# Fitting a nanobody to a helical surface of a DnaD domain protein

This site on a DnaD domain protein from Bacteroidaceae posed a mixed chemical problem. Its helices presented greasy side chains alongside acidic ones, so a binder had to cover hydrophobic surface without stripping charged groups of their partners. All structures and binding effects described here were inferred by computation, not observed in experiments.

Target sequence: MRCRMVNSYLAVFNCDMPALVEIEKTYGYEFLQAYLEGWIVNLREFVNVGKKMTDIQTFEAAMIILQDYKYLTIADINLLFKRAKSGYYGKLYDRLDGQIILDWFRTYDKERMIAAEEESINEASQYKNDPYERTSEQLMANDHKFKKWKMQHFMNKSR

Starting nanobody (VHH): EVQLVESGGGLVQPGGSLRLSCAASGFTFSSYYMSWVRQAPGKGLEWIGRIGLDGFAVYNPSLKSLVTISRDNSKNTLYLQMNSLRAEDTATYYCARFNPENFFSFGGLDIWGQGTTVTVSS

Predicted complex (target, then binder):
Amino acid sequence: MRCRMVNSYLAVFNCDMPALVEIEKTYGYEFLQAYLEGWIVNLREFVNVGKKMTDIQTFEAAMIILQDYKYLTIADINLLFKRAKSGYYGKLYDRLDGQIILDWFRTYDKERMIAAEEESINEASQYKNDPYERTSEQLMANDHKFKKWKMQHFMNKSR
Amino acid sequence: EVQLVESGGGLVQPGGSLRLSCAASGFTFSSYYMSWVRQAPGKGLEWIGRIGLDGFAVYNPSLKSLVTISRDNSKNTLYLQMNSLRAEDTATYYCARFNPENFFSFGGLDIWGQGTTVTVSS
């Protein structure tokens, strides 16, 4: 799937990846939280800083992120952490902690909203006749792909 | 070669307890979150929980009272303690390594063991 290798907000908007809220509905909150914690640990093992987050600090950071960012998709998360590893949000010298990661999410979200507004303006200028059908097709395509992904990867937990 | 090998399964009476082990090799065990998953006969996969690098575990709420996950990084071994077992806990139990970059491979569980079977029966 090409959405694992996204390099821009435009690429993310054109990906049919599930939102975090959809993962929570299918597999439960605790599974979704473990997914984000996994990314924080993956980053932690990539960077070589003196102060590392503990499991508890990682858990708490993920919990705070999930209060505000469940609308983001898997493609968004891939792009954010790819950028964090490459130094887009700044180089890490002495520590990684939850506030640093939360700052990345705030920056990402702000940039994403600007990019989404720009894309909406460009689409309006190109789609004078059918803006509503595109939105409906995009919503249904995302739902269909998530249902297909769910059938291939996991059953719902409490059955 | 990267491997996970579960052991400790078998026949147990209702109300009994069992401890499963998962021996890891071929990768840096202490750098990965690990999970336990089970599959009852004729049913889908059920996520049991995960454990972090420092031993902090998070569980499927429906199983939280029945299980405890632990790890010993010096022995490259993951454990699942199960108590007060019931017939419905009959399943094949798998350990799995979590890698978020491989989320589309079973929710990021990219390396699995062959499983160990637990049968709870009178």

Numbering runs sequentially along each chain rather than following an antibody scheme. Each trial was built on, and compared with, the best design so far, called the incumbent.

## Trial 1: G107F

Gly107 in the binder's CDR3 only grazed target Phe31. Replacing it with phenylalanine was predicted to strengthen binding greatly, and this design became the incumbent. The new ring lay against target Ile23, Tyr27, Phe31, Ile74 and Trp149, probably burying a hydrophobic patch that glycine had no side chain to cover. Elsewhere, binder Tyr33 gained a hydrogen bond to target Asp55.

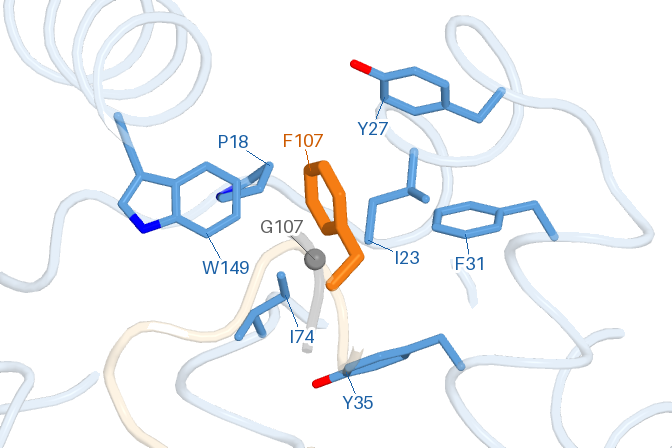
G107F, with the old residue gray, the new one orange, and target residues including Ile23, Tyr27, Phe31 and Ile74 blue. Each close-up shows one of several predicted models, with close polar atoms joined by dashes; a bond that most other predictions lack is treated as absent in the text.

## Trial 2: D54E and E101D

Binder Asp54 in CDR2 made backbone-mediated hydrogen bonds with target Asp55, despite their like charges. Binder Glu101 in CDR3 touched target Trp39 and formed a salt bridge with Lys85.

The pair scored above the incumbent, and both substitutions were carried forward. Glu54 kept the hydrogen bonds and the nearby like charge, while also reaching target Thr54. Asp101 kept the salt bridge but left Trp39. With charges unchanged, side-chain length may have mattered, though neither substitution could be credited alone.

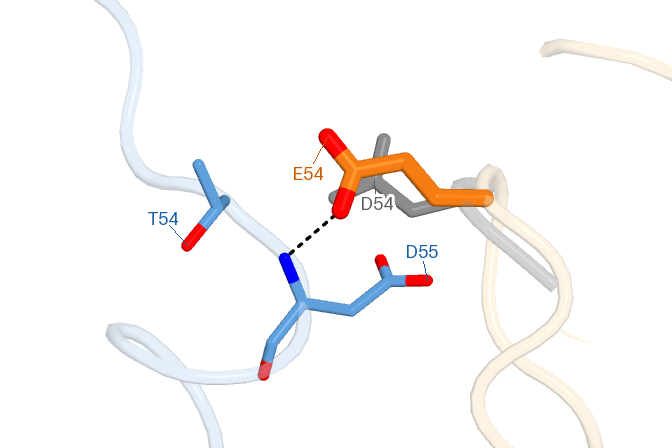
D54E beside target Thr54 and Asp55.

## Trial 3: R50H and P100T

Binder Arg50 in CDR2 touched target Ala34 and formed a salt bridge with Glu37. Pro100 in CDR3 rested against target Gly38, Trp39 and Asn42.

The variant was a far poorer predicted binder and was dropped. The nanobody shifted, His50 lacked the salt bridge, and Thr100 hydrogen-bonded to Asn42 but left Gly38. Losing either the charge pair or proline's rigidity could have been responsible.

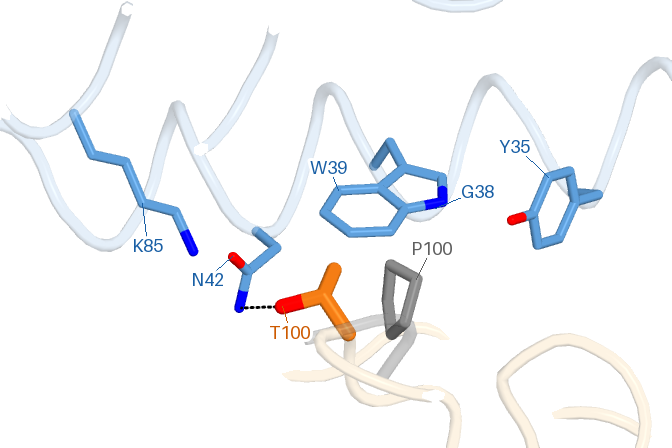
P100T with target Gly38, Trp39 and Asn42.

## Trial 4: F106G

Phe106 in the binder's CDR3 leaned on target Tyr27. Cutting it back to glycine was predicted to weaken binding, so the incumbent stayed. Gly106 made no consistent target contact, and neighboring Phe107 lost touch with target Ile74. The ring probably supplied some packing of its own and helped position the loop.

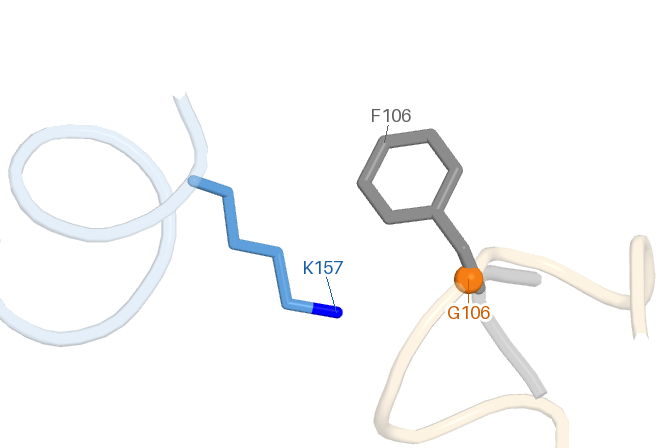
F106G near target Lys157, with the old binder overlaid on the new pose.

## Trial 5: G52L and S105E

Binder Gly52 in CDR2 just brushed target Asp55, while Ser105 in CDR3 had no regular partner on the target. The double substitution scored below the incumbent and was not kept.

Leu52 pressed against target Glu37, Asp55 and Thr58, and Glu105 remained unengaged. The nanobody moved, and its Tyr33 lost the hydrogen bond to Asp55. Leucine may have crowded this polar spot, although an effect of the added charge could not be excluded.

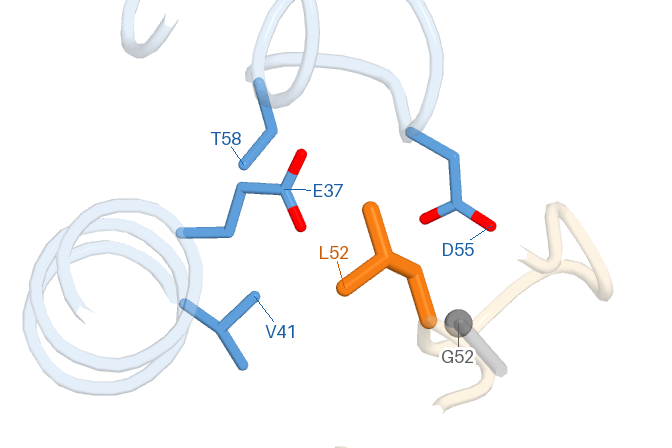
G52L among target Glu37, Val41, Asp55 and Thr58.

## Trial 6: Y33I and F107G

Binder Tyr33 in CDR1 contacted target Glu37, Val41 and Asp55, hydrogen-bonding to the last. Binder Phe107 covered target Pro18, Ile23, Tyr27, Phe31 and Ile74.

Together the substitutions were predicted to impair binding, and the incumbent stood. In an altered pose, Ile33 retained Glu37 and Val41 but had no hydroxyl to offer Asp55. Gly107 merely skimmed target Phe31 and Phe154. Either loss plausibly contributed.

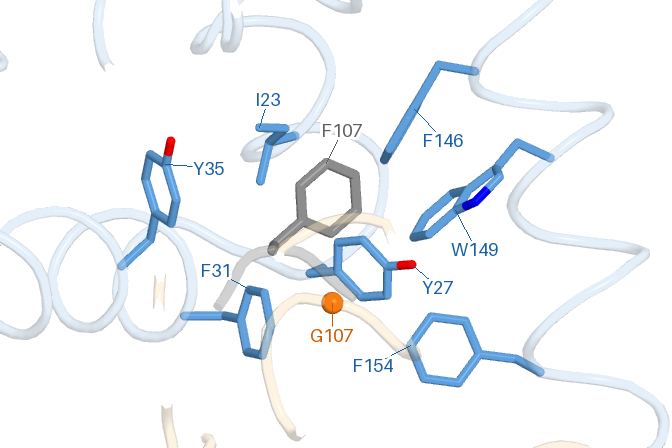
F107G with target residues including Ile23, Tyr27, Phe31 and Phe154.

## Trial 7: G52L and F106G

Binder Gly52 lay at the edge of target Asp55, and binder Phe106 sat against target Tyr27. Changing both scored far below the incumbent, which was retained.

Leu52 met target Asp55 and Thr58, while Gly106 hardly reached target Phe154. The pose changed, and binder Tyr33 again lost Asp55. The setback exceeded that of F106G alone, suggesting that leucine carried its own cost.

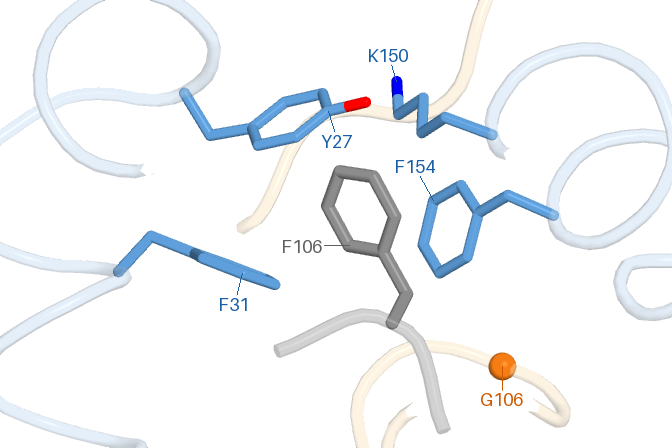
F106G with target Tyr27, Phe31, Lys150 and Phe154.

## Trial 8: P100F

Binder Pro100, seated on target Gly38, Trp39 and Asn42, became phenylalanine. This was predicted to weaken binding sharply, and proline was kept.

Phe100 held the same partners and added target Tyr35, so its contacts did not explain the result, although binder Leu109 did lose target Phe31. Proline restricts the backbone, and its compact ring may have both shaped CDR3 and suited the close approach to the helix at Gly38.

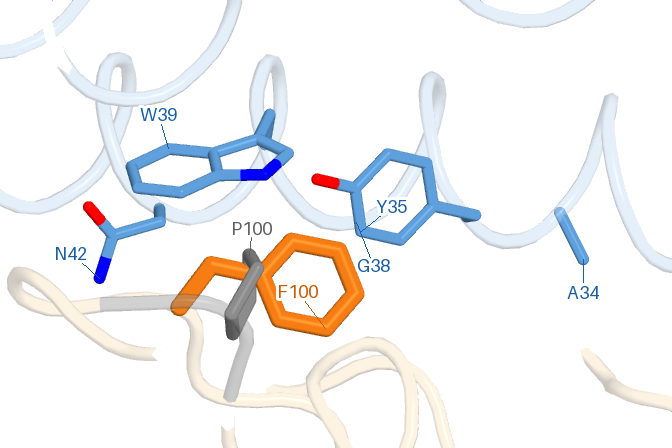
P100F against target Tyr35, Gly38, Trp39 and Asn42.

## Trial 9: P100F and F106G

Two CDR3 residues changed: Pro100, which touched target Gly38, Trp39 and Asn42, and Phe106, which touched target Tyr27. The result was a much poorer predicted binder and was discarded.

Phe100 kept proline's partners, but Gly106 only grazed target Phe154. As the nanobody repositioned, its Asn99 lost a hydrogen bond to target Asn42. Removing a proline while adding a glycine may have loosened the loop.

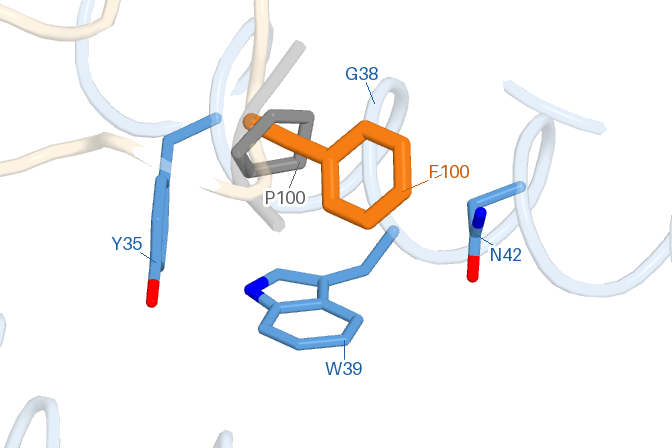
P100F alongside target Tyr35, Gly38, Trp39 and Asn42.

## Trial 10: F107G

Binder Phe107, nestled among target Pro18, Ile23, Tyr27, Phe31 and Ile74, reverted to glycine. The reversion scored below the incumbent and was not adopted.

Gly107 made only glancing contact with target Phe31 and Tyr35. The pose moved, breaking the links from binder Asn99 to target Asn42 and from binder Asp101 to target Lys85. The ring therefore seemed to steady polar contacts beyond its own patch.

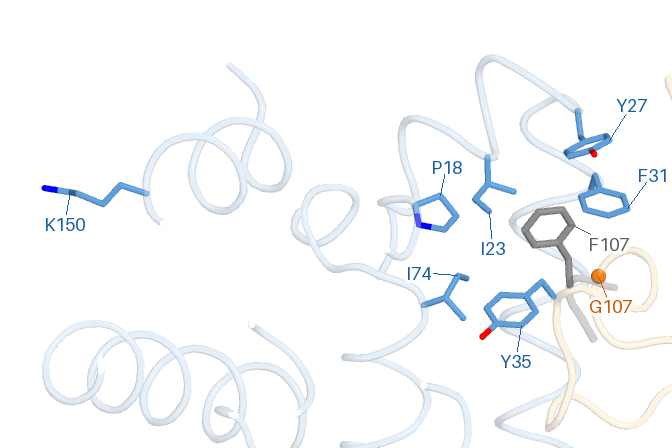
F107G amid target Pro18, Ile23, Tyr27, Phe31 and Ile74.

## Trial 11: F104Y

Phe104 in the incumbent's CDR3 had no persistent target contact. Tyrosine left predicted binding essentially unchanged, so the incumbent remained. Tyr104 scarcely reached target Arg4, and its hydroxyl apparently found nothing useful to do.

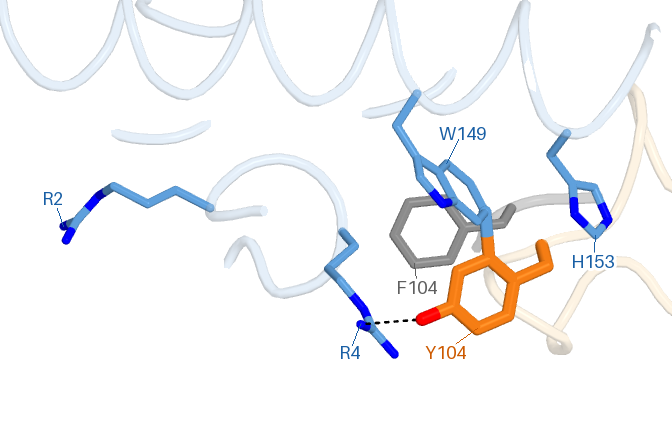
F104Y with target Arg2, Arg4, Trp149 and His153.

## Trial 12: G55L

Gly55 in the binder's CDR2 made marginal contact with target Asp55. The leucine variant scored about level with the incumbent and was not carried forward. Leu55 engaged Asp55 no more than glycine had, suggesting that its bulk lay outside the interface.

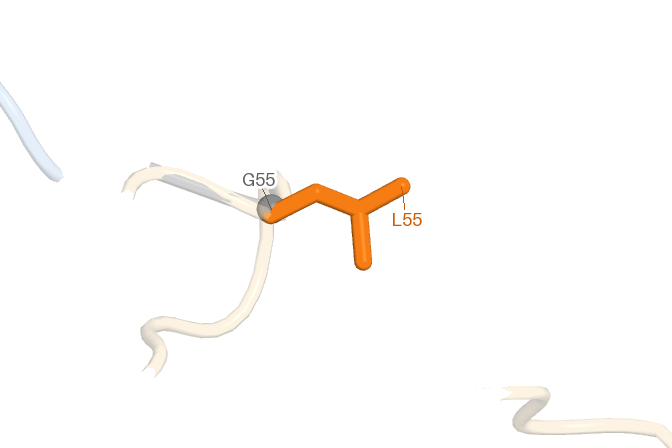
G55L, with no target residue near enough to draw.

## Trial 13: G52L and P100F

Binder Gly52 lightly touched target Asp55, while binder Pro100 lay on target Gly38, Trp39 and Asn42. Substituting both was predicted to impair binding severely, leaving the incumbent in place.

Leu52 pressed on Asp55 and Phe100 kept proline's neighbors, but the nanobody shifted and its Tyr33 lost the Asp55 hydrogen bond. P100F had been very costly alone, so it could have accounted for much of this result.

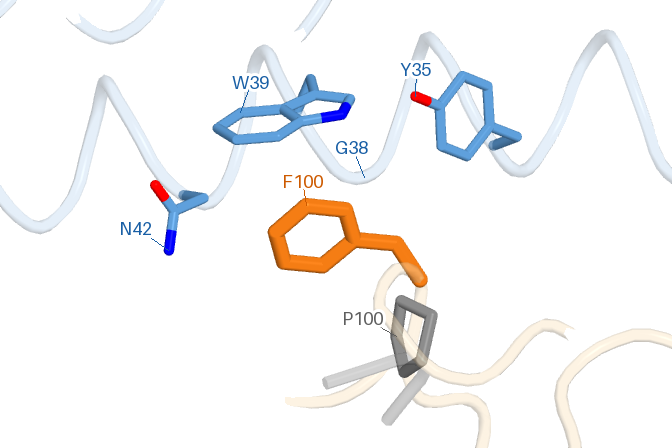
P100F with target Tyr35, Gly38, Trp39 and Asn42, the old binder overlaid on the new pose.

## Trial 14: P100F and F107G

Binder Pro100 contacted the target helix around Gly38, and binder Phe107 covered the hydrophobic patch around target Ile23 and Phe31. The combined substitutions scored far below the incumbent and were dropped.

In the rearranged complex, Phe100 retained only Gly38, and Gly107 just brushed Phe31. CDR3 had probably lost two supports at once.

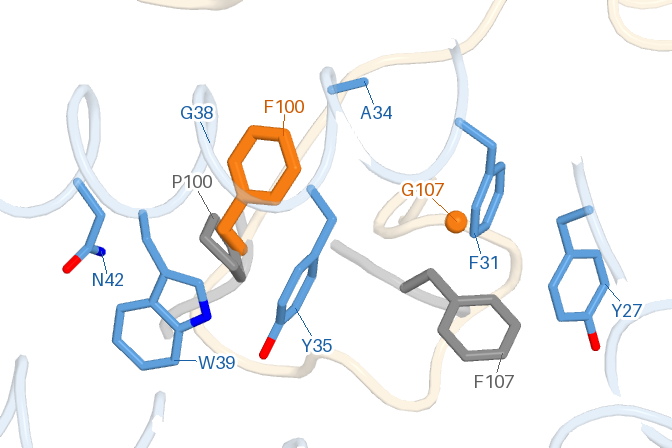
F107G and P100F with target residues including Tyr27, Phe31, Gly38 and Trp39.

## Trial 15: Y33I and G52L

Binder Tyr33 lay against target Glu37 and Val41 and hydrogen-bonded to Asp55, which binder Gly52 only skimmed. The variant was a poorer predicted binder, and the incumbent held.

Ile33 kept Glu37 and Val41 but lost Asp55, while Leu52 contacted target Glu37, Asp55 and Thr58 in a displaced pose. Aliphatic groups probably suited these acidic neighbors poorly, though the two effects were not separated.

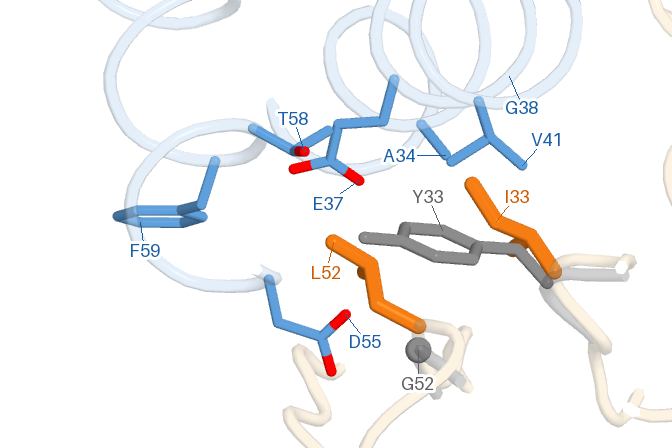
Y33I and G52L with target residues including Glu37, Val41, Asp55 and Thr58.

## The final design and what this target wants

The best design came from trial 2 and carried G107F, D54E and E101D. It was a far better predicted binder than the start, with a confidently modelled interface.

Final sequence: EVQLVESGGGLVQPGGSLRLSCAASGFTFSSYYMSWVRQAPGKGLEWIGRIGLEGFAVYNPSLKSLVTISRDNSKNTLYLQMNSLRAEDTATYYCARFNPDNFFSFFGLDIWGQGTTVTVSS

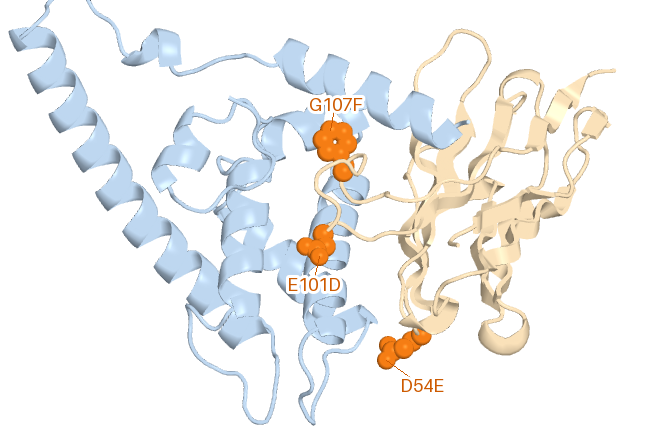
The final complex, with the target pale blue, the binder pale orange and the side chains that differ from the start as orange spheres.

Most clearly, the predictions favored a large hydrophobic ring at binder position 107, covering target Pro18, Ile23, Tyr27, Phe31 and Ile74. They also favored keeping binder Phe106 against target Tyr27, and a compact proline at binder position 100 against target Gly38, Trp39 and Asn42.

Around that core, the preferred design paired binder Tyr33 and Glu54 with target Asp55, binder Arg50 with target Glu37, and binder Asp101 with target Lys85. These polar preferences were less certain, because those positions changed only in double substitutions.

The predictions argued against glycine at binder positions 106 and 107, phenylalanine at 100 and, probably, bulk at 52. F104Y and G55L were tolerated without benefit. Added bulk was predicted to help where it covered the target's hydrophobic patch, but extra contacts alone did not make a better design.